# Reading a minibinder's interface with a NifU-like protein

The target is a NIF system FeS cluster assembly NifU N-terminal domain-containing protein from unclassified Candidatus Rokubacteria: MVYSTVIRDRFRHPRFRGRIVEPQAAFEDVNPLCGDRIRIECRIEHGTLSDARHHGDSCAICAASADVLLEIVVGRATEEAAAVLAAAVLERLEAKIRPTRMRCVTLPISVLRGALASLGGHPDEPVGEEAPPLRRRPDERLREEAPPPPGVPHVKAT

The starting design is an 88-residue minibinder: NAEIEAYREESRDQQLERMEDIAELTTEDIERSGLGATPEQIQAVIKKRQIDMLKRRLKRVQRYARRNPTLEAKVAIEVIKELLAALQ

Predicted structure:
């Protein structure tokens, strides 16, 4: 497999890598078959994704895909951001991605959607402890450490 | 069974491709640095980075599996352990 110039550049010089102080939405997930881990943190203002950052431990394709994804969606309405398809990311990567590596591209998309879906409560009120029964809090499923019970937003990217 | 073998092949392919990516990127980094590393020195760095990557992935998938005991996670753990054993 050959990395495109875009993939190499975004991996080495990402524009959207980092963290957001007190994000309104966040999600982290692992691709269990390859072991990539990506976290996306969002700042949301009046239904617009005003800023978003990614961090984690992943391959160059996954990291570049996350970076390109956030470039596409920052500044858009949250509904538009949640609707972005892999094709838009693939076009920006300017590379042919083998089927075995497609999860590197789709993982950041699912993580972004997971973060935005966590906003299912009323926007101007805190979501209560009883998140919708069909969903777990994102940070509770993906902790790599053995910390105290949930409620501590201590998810290290290290 | 056929489902287990399909997951094993997919996981193994993804680990081997990631190892190949590390080899390409590491070679590129070292050559760009201008340090004049020998091919043997480059290979030693590649092997170390591949082992480190597989160890990080193993720990991560093991933690994931404790909370999400899926067939995919169990298979990936086995595959990563086999690849580590072959490298060490």
């Amino acid at each position: 497999m050959v990395y495109s110039t875009v993939i190499r550049d975004r991996f080495r010089h990402p524009r959207f890598r980092g963290r957001i102080v007190e994000p309104q939405a966040a999600f982290e997930d692992v691709n269990p078959l390859c072991g990539d881990r990506i976290r996306i943190e969002c700042r949301i203002e009046h239904g617009t994704l005003s800023d978003a950052r990614h961090h984690g431990d992943s391959c160059a394709i996954c990291a570049a895909s996350a970076d390109v994804l956030l470039e596409i969606v920052v500044g858009r309405a949250t509904e538009e951001a949640a609707a972005v398809l892999a094709a838009a990311v693939l076009e920006r990567l300017e590379a042919k991605i083998r089927p075995t590596r497609m999860r590197c591209v789709t993982l950041p998309i699912s993580v972004l959607r997971g973060a935005l879906a966590s906003l299912g409560g009323h926007p101007d009120e805190p979501v209560g402890e009883e998140a919708p029964p069909l969903r777990r809090r994102p940070d509770e499923r993906l902790r790599e450490e053995a910390p105290p019970p949930p409620g501590v937003p201590h998810v290290k990217a290290t | 069974n056929a489902e287990i073998e399909a997951y094993r092949e997919e996981s193994r392919d993804q680990q081997l491709e990631r190892m190949e990516d590390i080899a390409e990127l590491t070679t590129e980094d070292i050559e760009r640095s201008g340090l004049g590393a020998t091919p043997e020195q480059i290979q030693a760095v590649i092997k170390k980075r591949q082992i480190d990557m597989l160890k990080r992935r193993l720990k991560r998938v093991q933690r994931y599996a404790r909370r999400n005991p899926t067939l995919e996670a169990k298979v990936a753990i086995e595959v990563i352990k086999e690849l580590l054993a072959a490298l060490q």

The site centres on a target loop carrying Pro32, Leu33 and Cys34. Nearby target strands present Val30, Gly35, Asp36, Arg37 and Asp57. The binder's first helix also runs past the target's Arg98, Arg101 and Arg103 and reaches its N-terminal region, from Tyr3 to Arg12.

All structures and binding changes here are computed predictions, not experimental observations. Each mutant is made from, and compared with, the best design so far, which I call the working design.

## Around the target's Leu33 loop

The first mutant pairs Glu10Phe with Arg32Asp. Binder Glu10 rests against target Leu33 and forms a salt bridge with Arg103, while binder Arg32 sits near the like-charged target Arg12. The pair ranks worse, so the start remains the working design. Phe10 meets target Thr100, Asp32 finds no lasting partner, and the binder shifts. Losing the salt bridge may outweigh any relief from repulsion, though the edits cannot be separated.

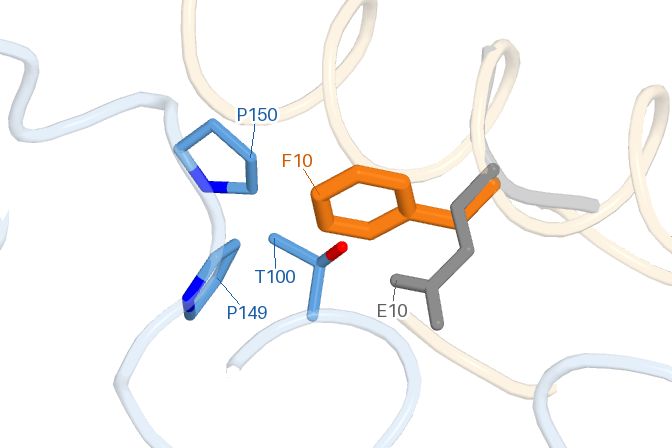
Glu10Phe near target Thr100, with the old binder laid onto the new pose, the old side chain gray, the new one orange and target residues blue. In every panel, a dashed line is a polar contact in that particular model; some don't hold up in repeat predictions, and the text doesn't count them.

Ser11Tyr and Ala76Ile change small residues on binder helices 1 and 3. Both originals touch target Leu33, and Ser11 also hydrogen-bonds to its backbone. The predicted loss is large, and the mutant cannot be reliably placed on the target. Crowding around Leu33 is plausible, but there are no trustworthy contacts to confirm it.

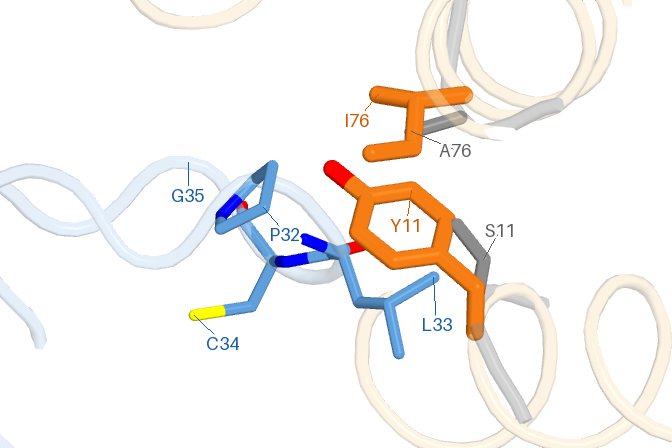
Ser11Tyr and Ala76Ile laid onto the earlier design's pose, beside target Pro32 through Gly35.

Next come Gln15Leu and Tyr64Phe. Binder Gln15 hydrogen-bonds to the backbone of target Leu33 and Cys34, and Tyr64, on helix 2, lies against target Pro32. This mutant ranks far better and becomes the working design. Leu15 now sits against Cys34, Phe64 keeps the proline contact, and binder Gln14 gains a hydrogen bond to target Asn31. Both edits remove polar groups that are costly to bury, so the loop may prefer a nonpolar cover, but neither earns the credit alone.

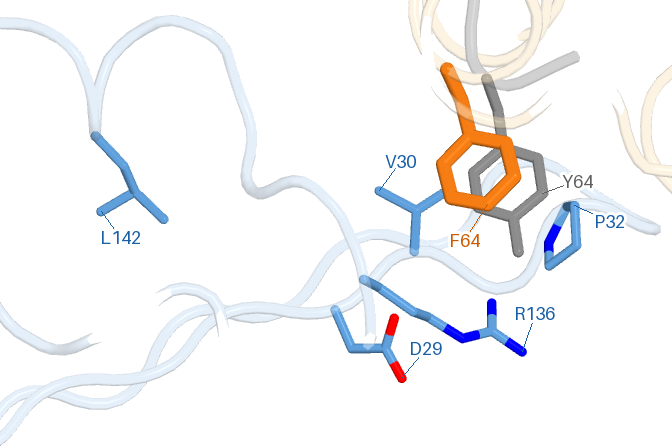
Tyr64Phe beside target Asp29, Val30 and Pro32.

## Cys34 and its neighbours on the target

Arg57Asn alters a helix 2 residue that hydrogen-bonds to the target's Cys34 backbone, touches Gly35 and forms salt bridges with Asp36 and Asp57. The result is a predicted gain, and the edit is carried forward. Asn57 keeps the backbone bond, nestles against Cys34 and Gly35, and hydrogen-bonds to Asp36. The binder also shifts, bringing its Asp13 to target Arg98 and Thr100. The shorter side chain may permit a seating that more than repays the lost charge pairs.

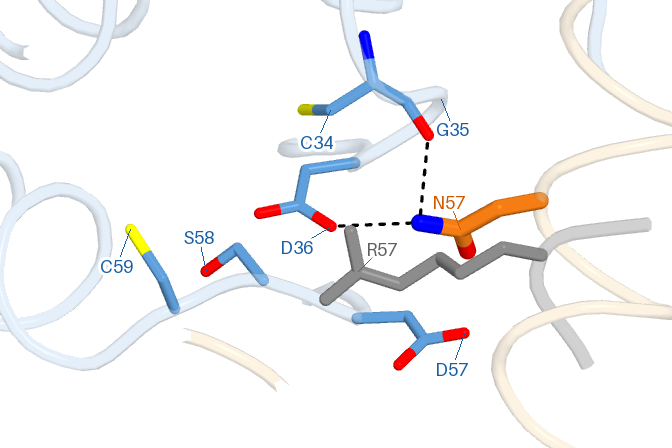
Arg57Asn with target Cys34, Gly35, Asp36 and Asp57.

Leu15Ile and Glu20Met both lie on helix 1, where Leu15 covers target Cys34 and Glu20 only grazes target Met1. The ranking is essentially unchanged, and neither edit is kept. Ile15 still covers Cys34, while Met20 makes no persistent contact. Either branched aliphatic side chain seems to serve at position 15.

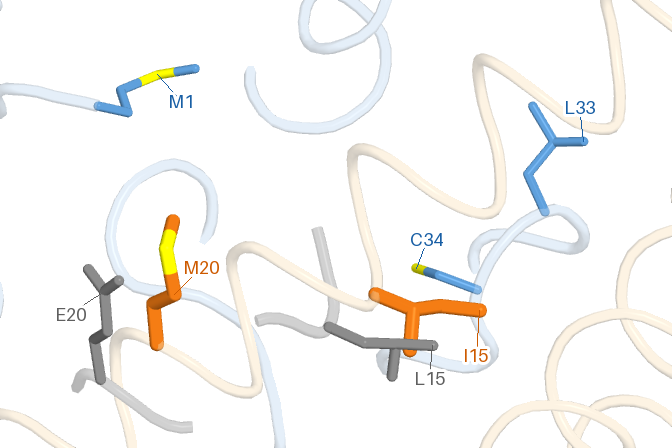
Leu15Ile and Glu20Met with target Met1, Leu33 and Cys34.

Leu15Phe and Phe64Arg replace the binder's contacts with target Cys34 and Pro32, respectively. Together they rank far worse. Phe15 stays on Cys34, but Arg64 leaves the proline for a salt bridge with target Asp29. That charge pair may be a poor substitute for covering Pro32, and the extra bulk at position 15 could also contribute.

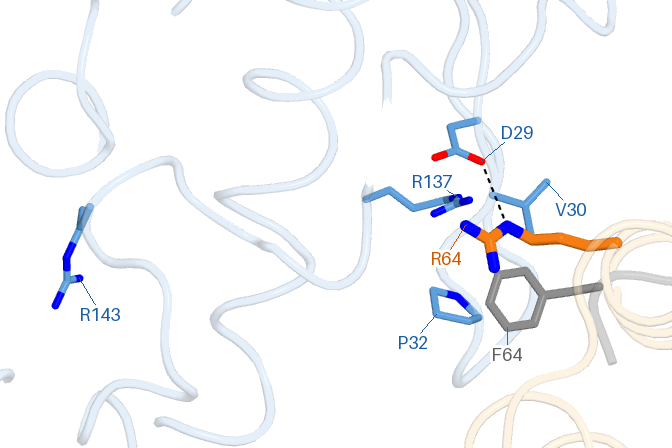
Phe64Arg near target Asp29, Val30 and Pro32.

## The target's Tyr3 patch, strands and central loop

Asp21Phe replaces a helix 1 residue that hydrogen-bonds to target Tyr3 and the backbone of Ala60. Predicted binding holds about level, so Asp21 stays. The ring lies against target Tyr3, Phe11 and Ala60, which suggests that nonpolar contact roughly compensates for the lost hydrogen bonds.

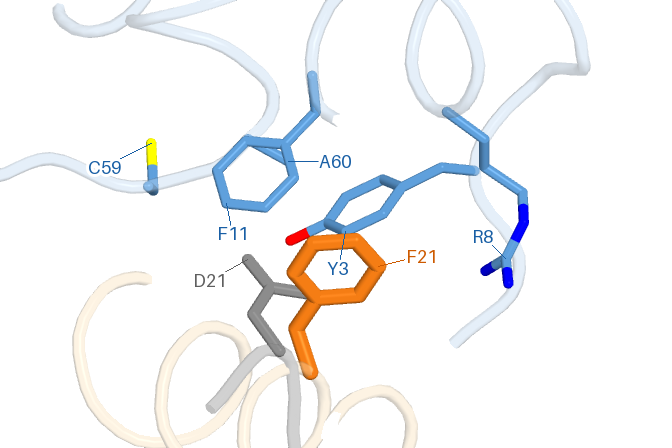
Asp21Phe among target Tyr3, Phe11 and Ala60.

Another mutant combines Arg60Leu and Glu72Phe. On helix 2, Arg60 lies across target Val30 and Arg37, hydrogen-bonds to the Gly35 backbone and pairs with Asp57. On helix 3, Glu72 touches target Leu33 and pairs with Arg103. A large predicted loss follows. Leu60 retains only Val30, Phe72 has no stable partner, and the binder moves. The missing polar interactions are the likely cause, at either position or both.

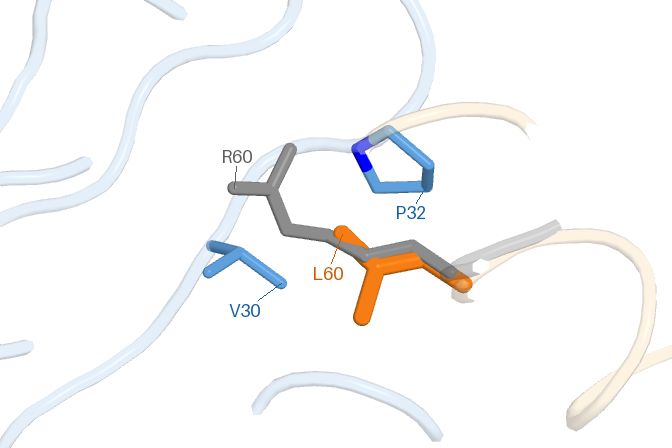
Arg60Leu near target Val30 and Pro32, with the old binder laid onto the new pose.

Ser11Tyr is next combined with Leu15Trp, changing the serine bonded to the target's Leu33 backbone and the leucine over Cys34. The mutant ranks far worse. Both rings reach the loop, but the serine's hydrogen bond disappears, the pose changes, and binder Tyr7 and Glu10 lose hold of Leu33. Both mutants containing Tyr11 fare badly, hinting at limited room there, although neither isolates that edit.

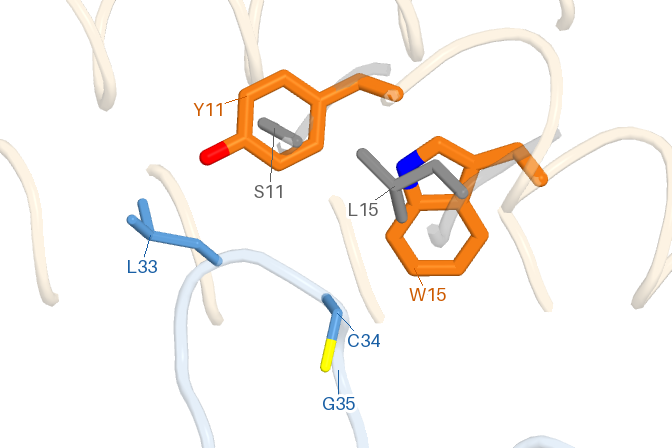
Ser11Tyr and Leu15Trp beside target Leu33, Cys34 and Gly35.

## Charged target residues: Arg8, Arg12 and Asp57

Glu20Asp and Glu24Ser shorten helix 1 side chains. Glu20 brushes target Met1, and Glu24 forms salt bridges with target Arg8 and Arg12. There is no appreciable change in rank, and the working design stands. Neither new residue holds a target contact, while binder Leu25 gains one with Arg12. The Glu24 bridges appear dispensable, as solvent-exposed charge pairs often are.

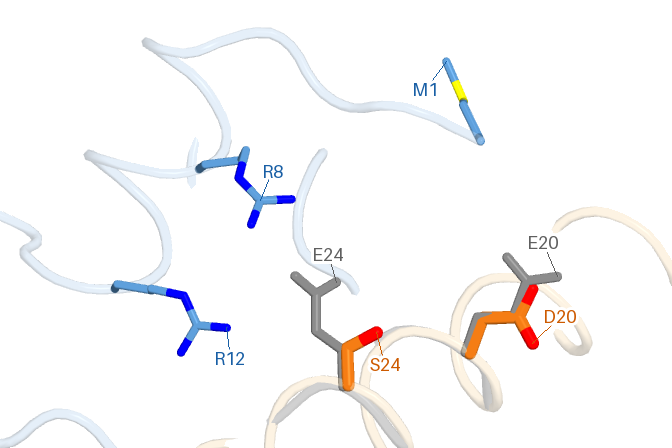
Glu20Asp and Glu24Ser with target Met1, Arg8 and Arg12.

Arg60Lys keeps the positive charge of the binder residue that spans target Val30, Gly35, Arg37 and Asp57. It produces a large predicted loss. Lys60 preserves the Gly35 hydrogen bond, the Asp57 salt bridge and contact with Arg37, but no longer fits closely against Val30 or Asp57. Binder Gln14 and Asp21 lose contacts too. Charge alone seems insufficient, and arginine's broad, flat guanidinium group probably supplies a fit that lysine cannot.

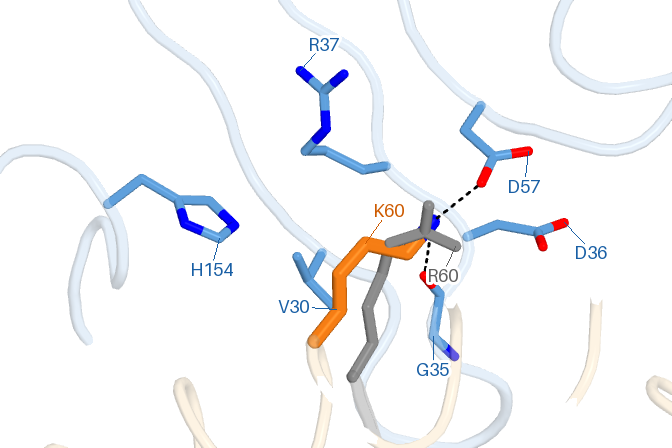
Arg60Lys among target Val30, Gly35, Arg37 and Asp57.

Arg60Asp reverses that same charge, alongside Val61Met, whose valine only skims the target's Asn31, Pro32, Cys34 and Gly35. This pair ranks far worse. Asp60 forms a salt bridge with target Arg37 but sits near the like-charged Asp57, and Met61 contacts Pro32 and Gly35. The binder shifts and loses salt bridges to target Arg98 and Arg103. Removing the arginine could explain much of the loss, though a cost from Met61 cannot be excluded.

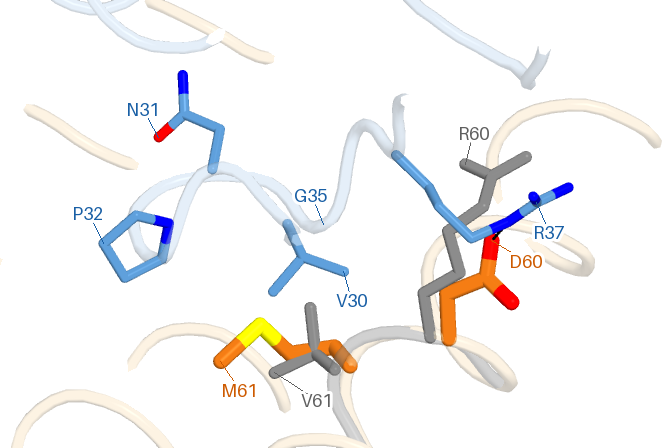
Arg60Asp and Val61Met near target Pro32, Gly35 and Arg37, with the old binder laid onto the new pose.

Glu24Thr changes only the binder glutamate paired with target Arg8 and Arg12. It ranks about the same and is not adopted. Thr24 makes no sustained target contact, supporting the inference that these salt bridges add little.

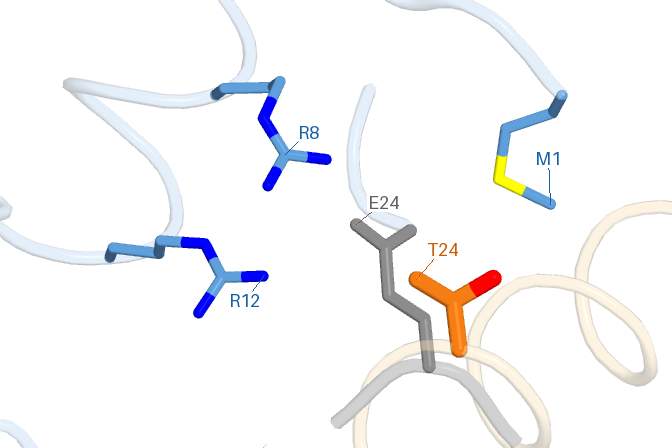
Glu24Thr with target Met1, Arg8 and Arg12.

## Along binder helices 1 and 2

Glu17Gly comes with Leu25Phe. Binder Glu17 touches target Met1, hydrogen-bonds to Tyr3 and pairs with Arg98 and Arg101, while binder Leu25 touches target Phe11. The combination gives a predicted gain and becomes the working design. Gly17 hardly reaches the target, but Phe25 spreads across Arg8, Phe11 and Arg12, and binder Asp29 regains a salt bridge with Arg12. An aromatic ring suits such arginine and phenylalanine neighbours, which may explain the gain. Glycine gives up contacts and usually destabilizes helices, and whether it helps or is merely tolerated here is unresolved.

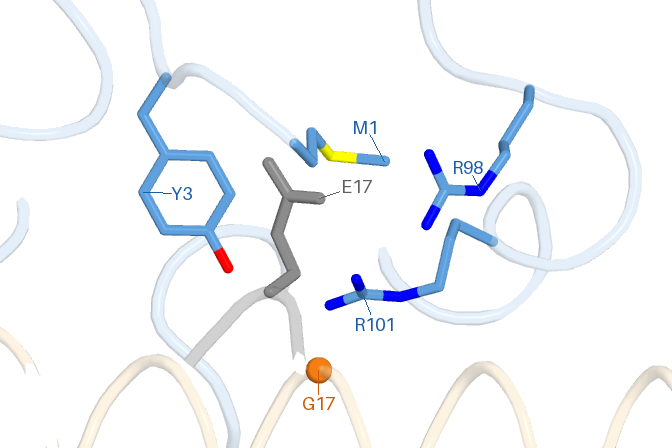
Glu17Gly with target Met1, Tyr3, Arg98 and Arg101.

Leu15Tyr and Arg60Lys change the leucine over target Cys34 and the arginine reaching across Val30, Gly35, Arg37 and Asp57. The mutant ranks worse and is set aside. Tyr15 hydrogen-bonds to the Cys34 and Gly35 backbone, while binder Asn57 loses its own bond to Cys34 in a shifted pose. Lys60 holds Gly35 and Asp57 but leaves Val30 and Arg37, again a likely cost. The drop is milder than for Arg60Lys alone, but the working design differs, so this does not establish that Tyr15 compensates.

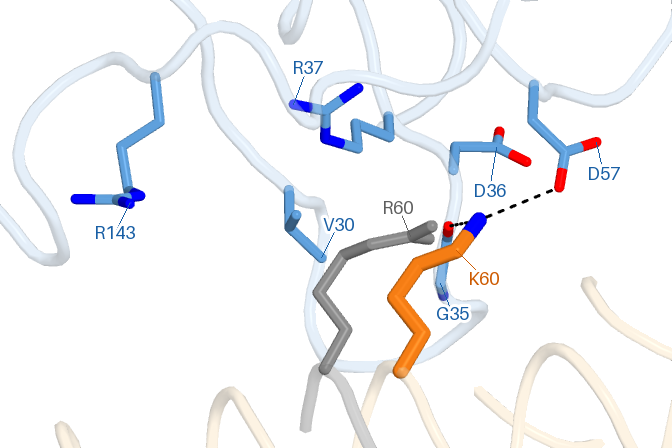
Arg60Lys beside target Val30, Gly35, Asp36, Arg37 and Asp57.

## The interface as a whole

The best design carries Gln15Leu, Glu17Gly, Leu25Phe, Arg57Asn and Tyr64Phe, ranks far better than the start and has a confidently predicted interface.

Its sequence is: NAEIEAYREESRDQLLGRMEDIAEFTTEDIERSGLGATPEQIQAVIKKRQIDMLKRNLKRVQRFARRNPTLEAKVAIEVIKELLAALQ

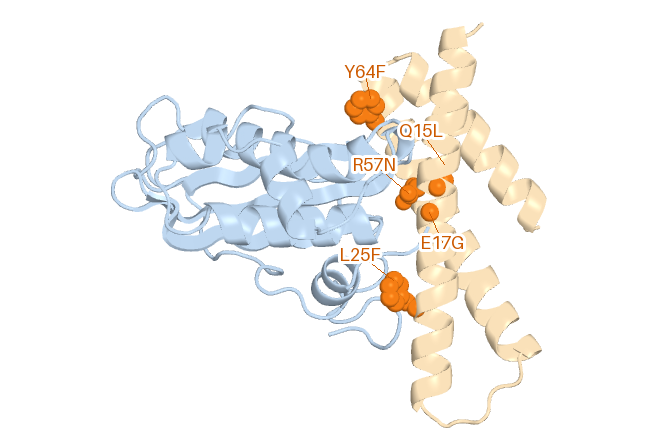
The whole final complex, with the target pale blue, the binder pale orange and side chains that differ from the start as orange spheres.

The predictions favor a close, largely nonpolar cover over the target's Pro32 to Cys34 loop: leucine or isoleucine at binder position 15, phenylalanine at 64, and small residues such as Ser11 and Ala76 beside target Leu33. Against the neighbouring strands they favor asparagine over arginine at binder position 57 and, most clearly, arginine at 60. Phenylalanine at 25 appears to suit the target's N-terminal helix, at least together with Gly17.

Binder positions 20 and 24 look permissive, and 21 accepts either aspartate or phenylalanine. The predictions argue against replacing binder Arg60, even with lysine. On the weaker evidence of paired edits, they also disfavor aromatic bulk at 11 or 15, arginine at 64, and phenylalanine in place of Glu10 or Glu72, the partners of target Arg103.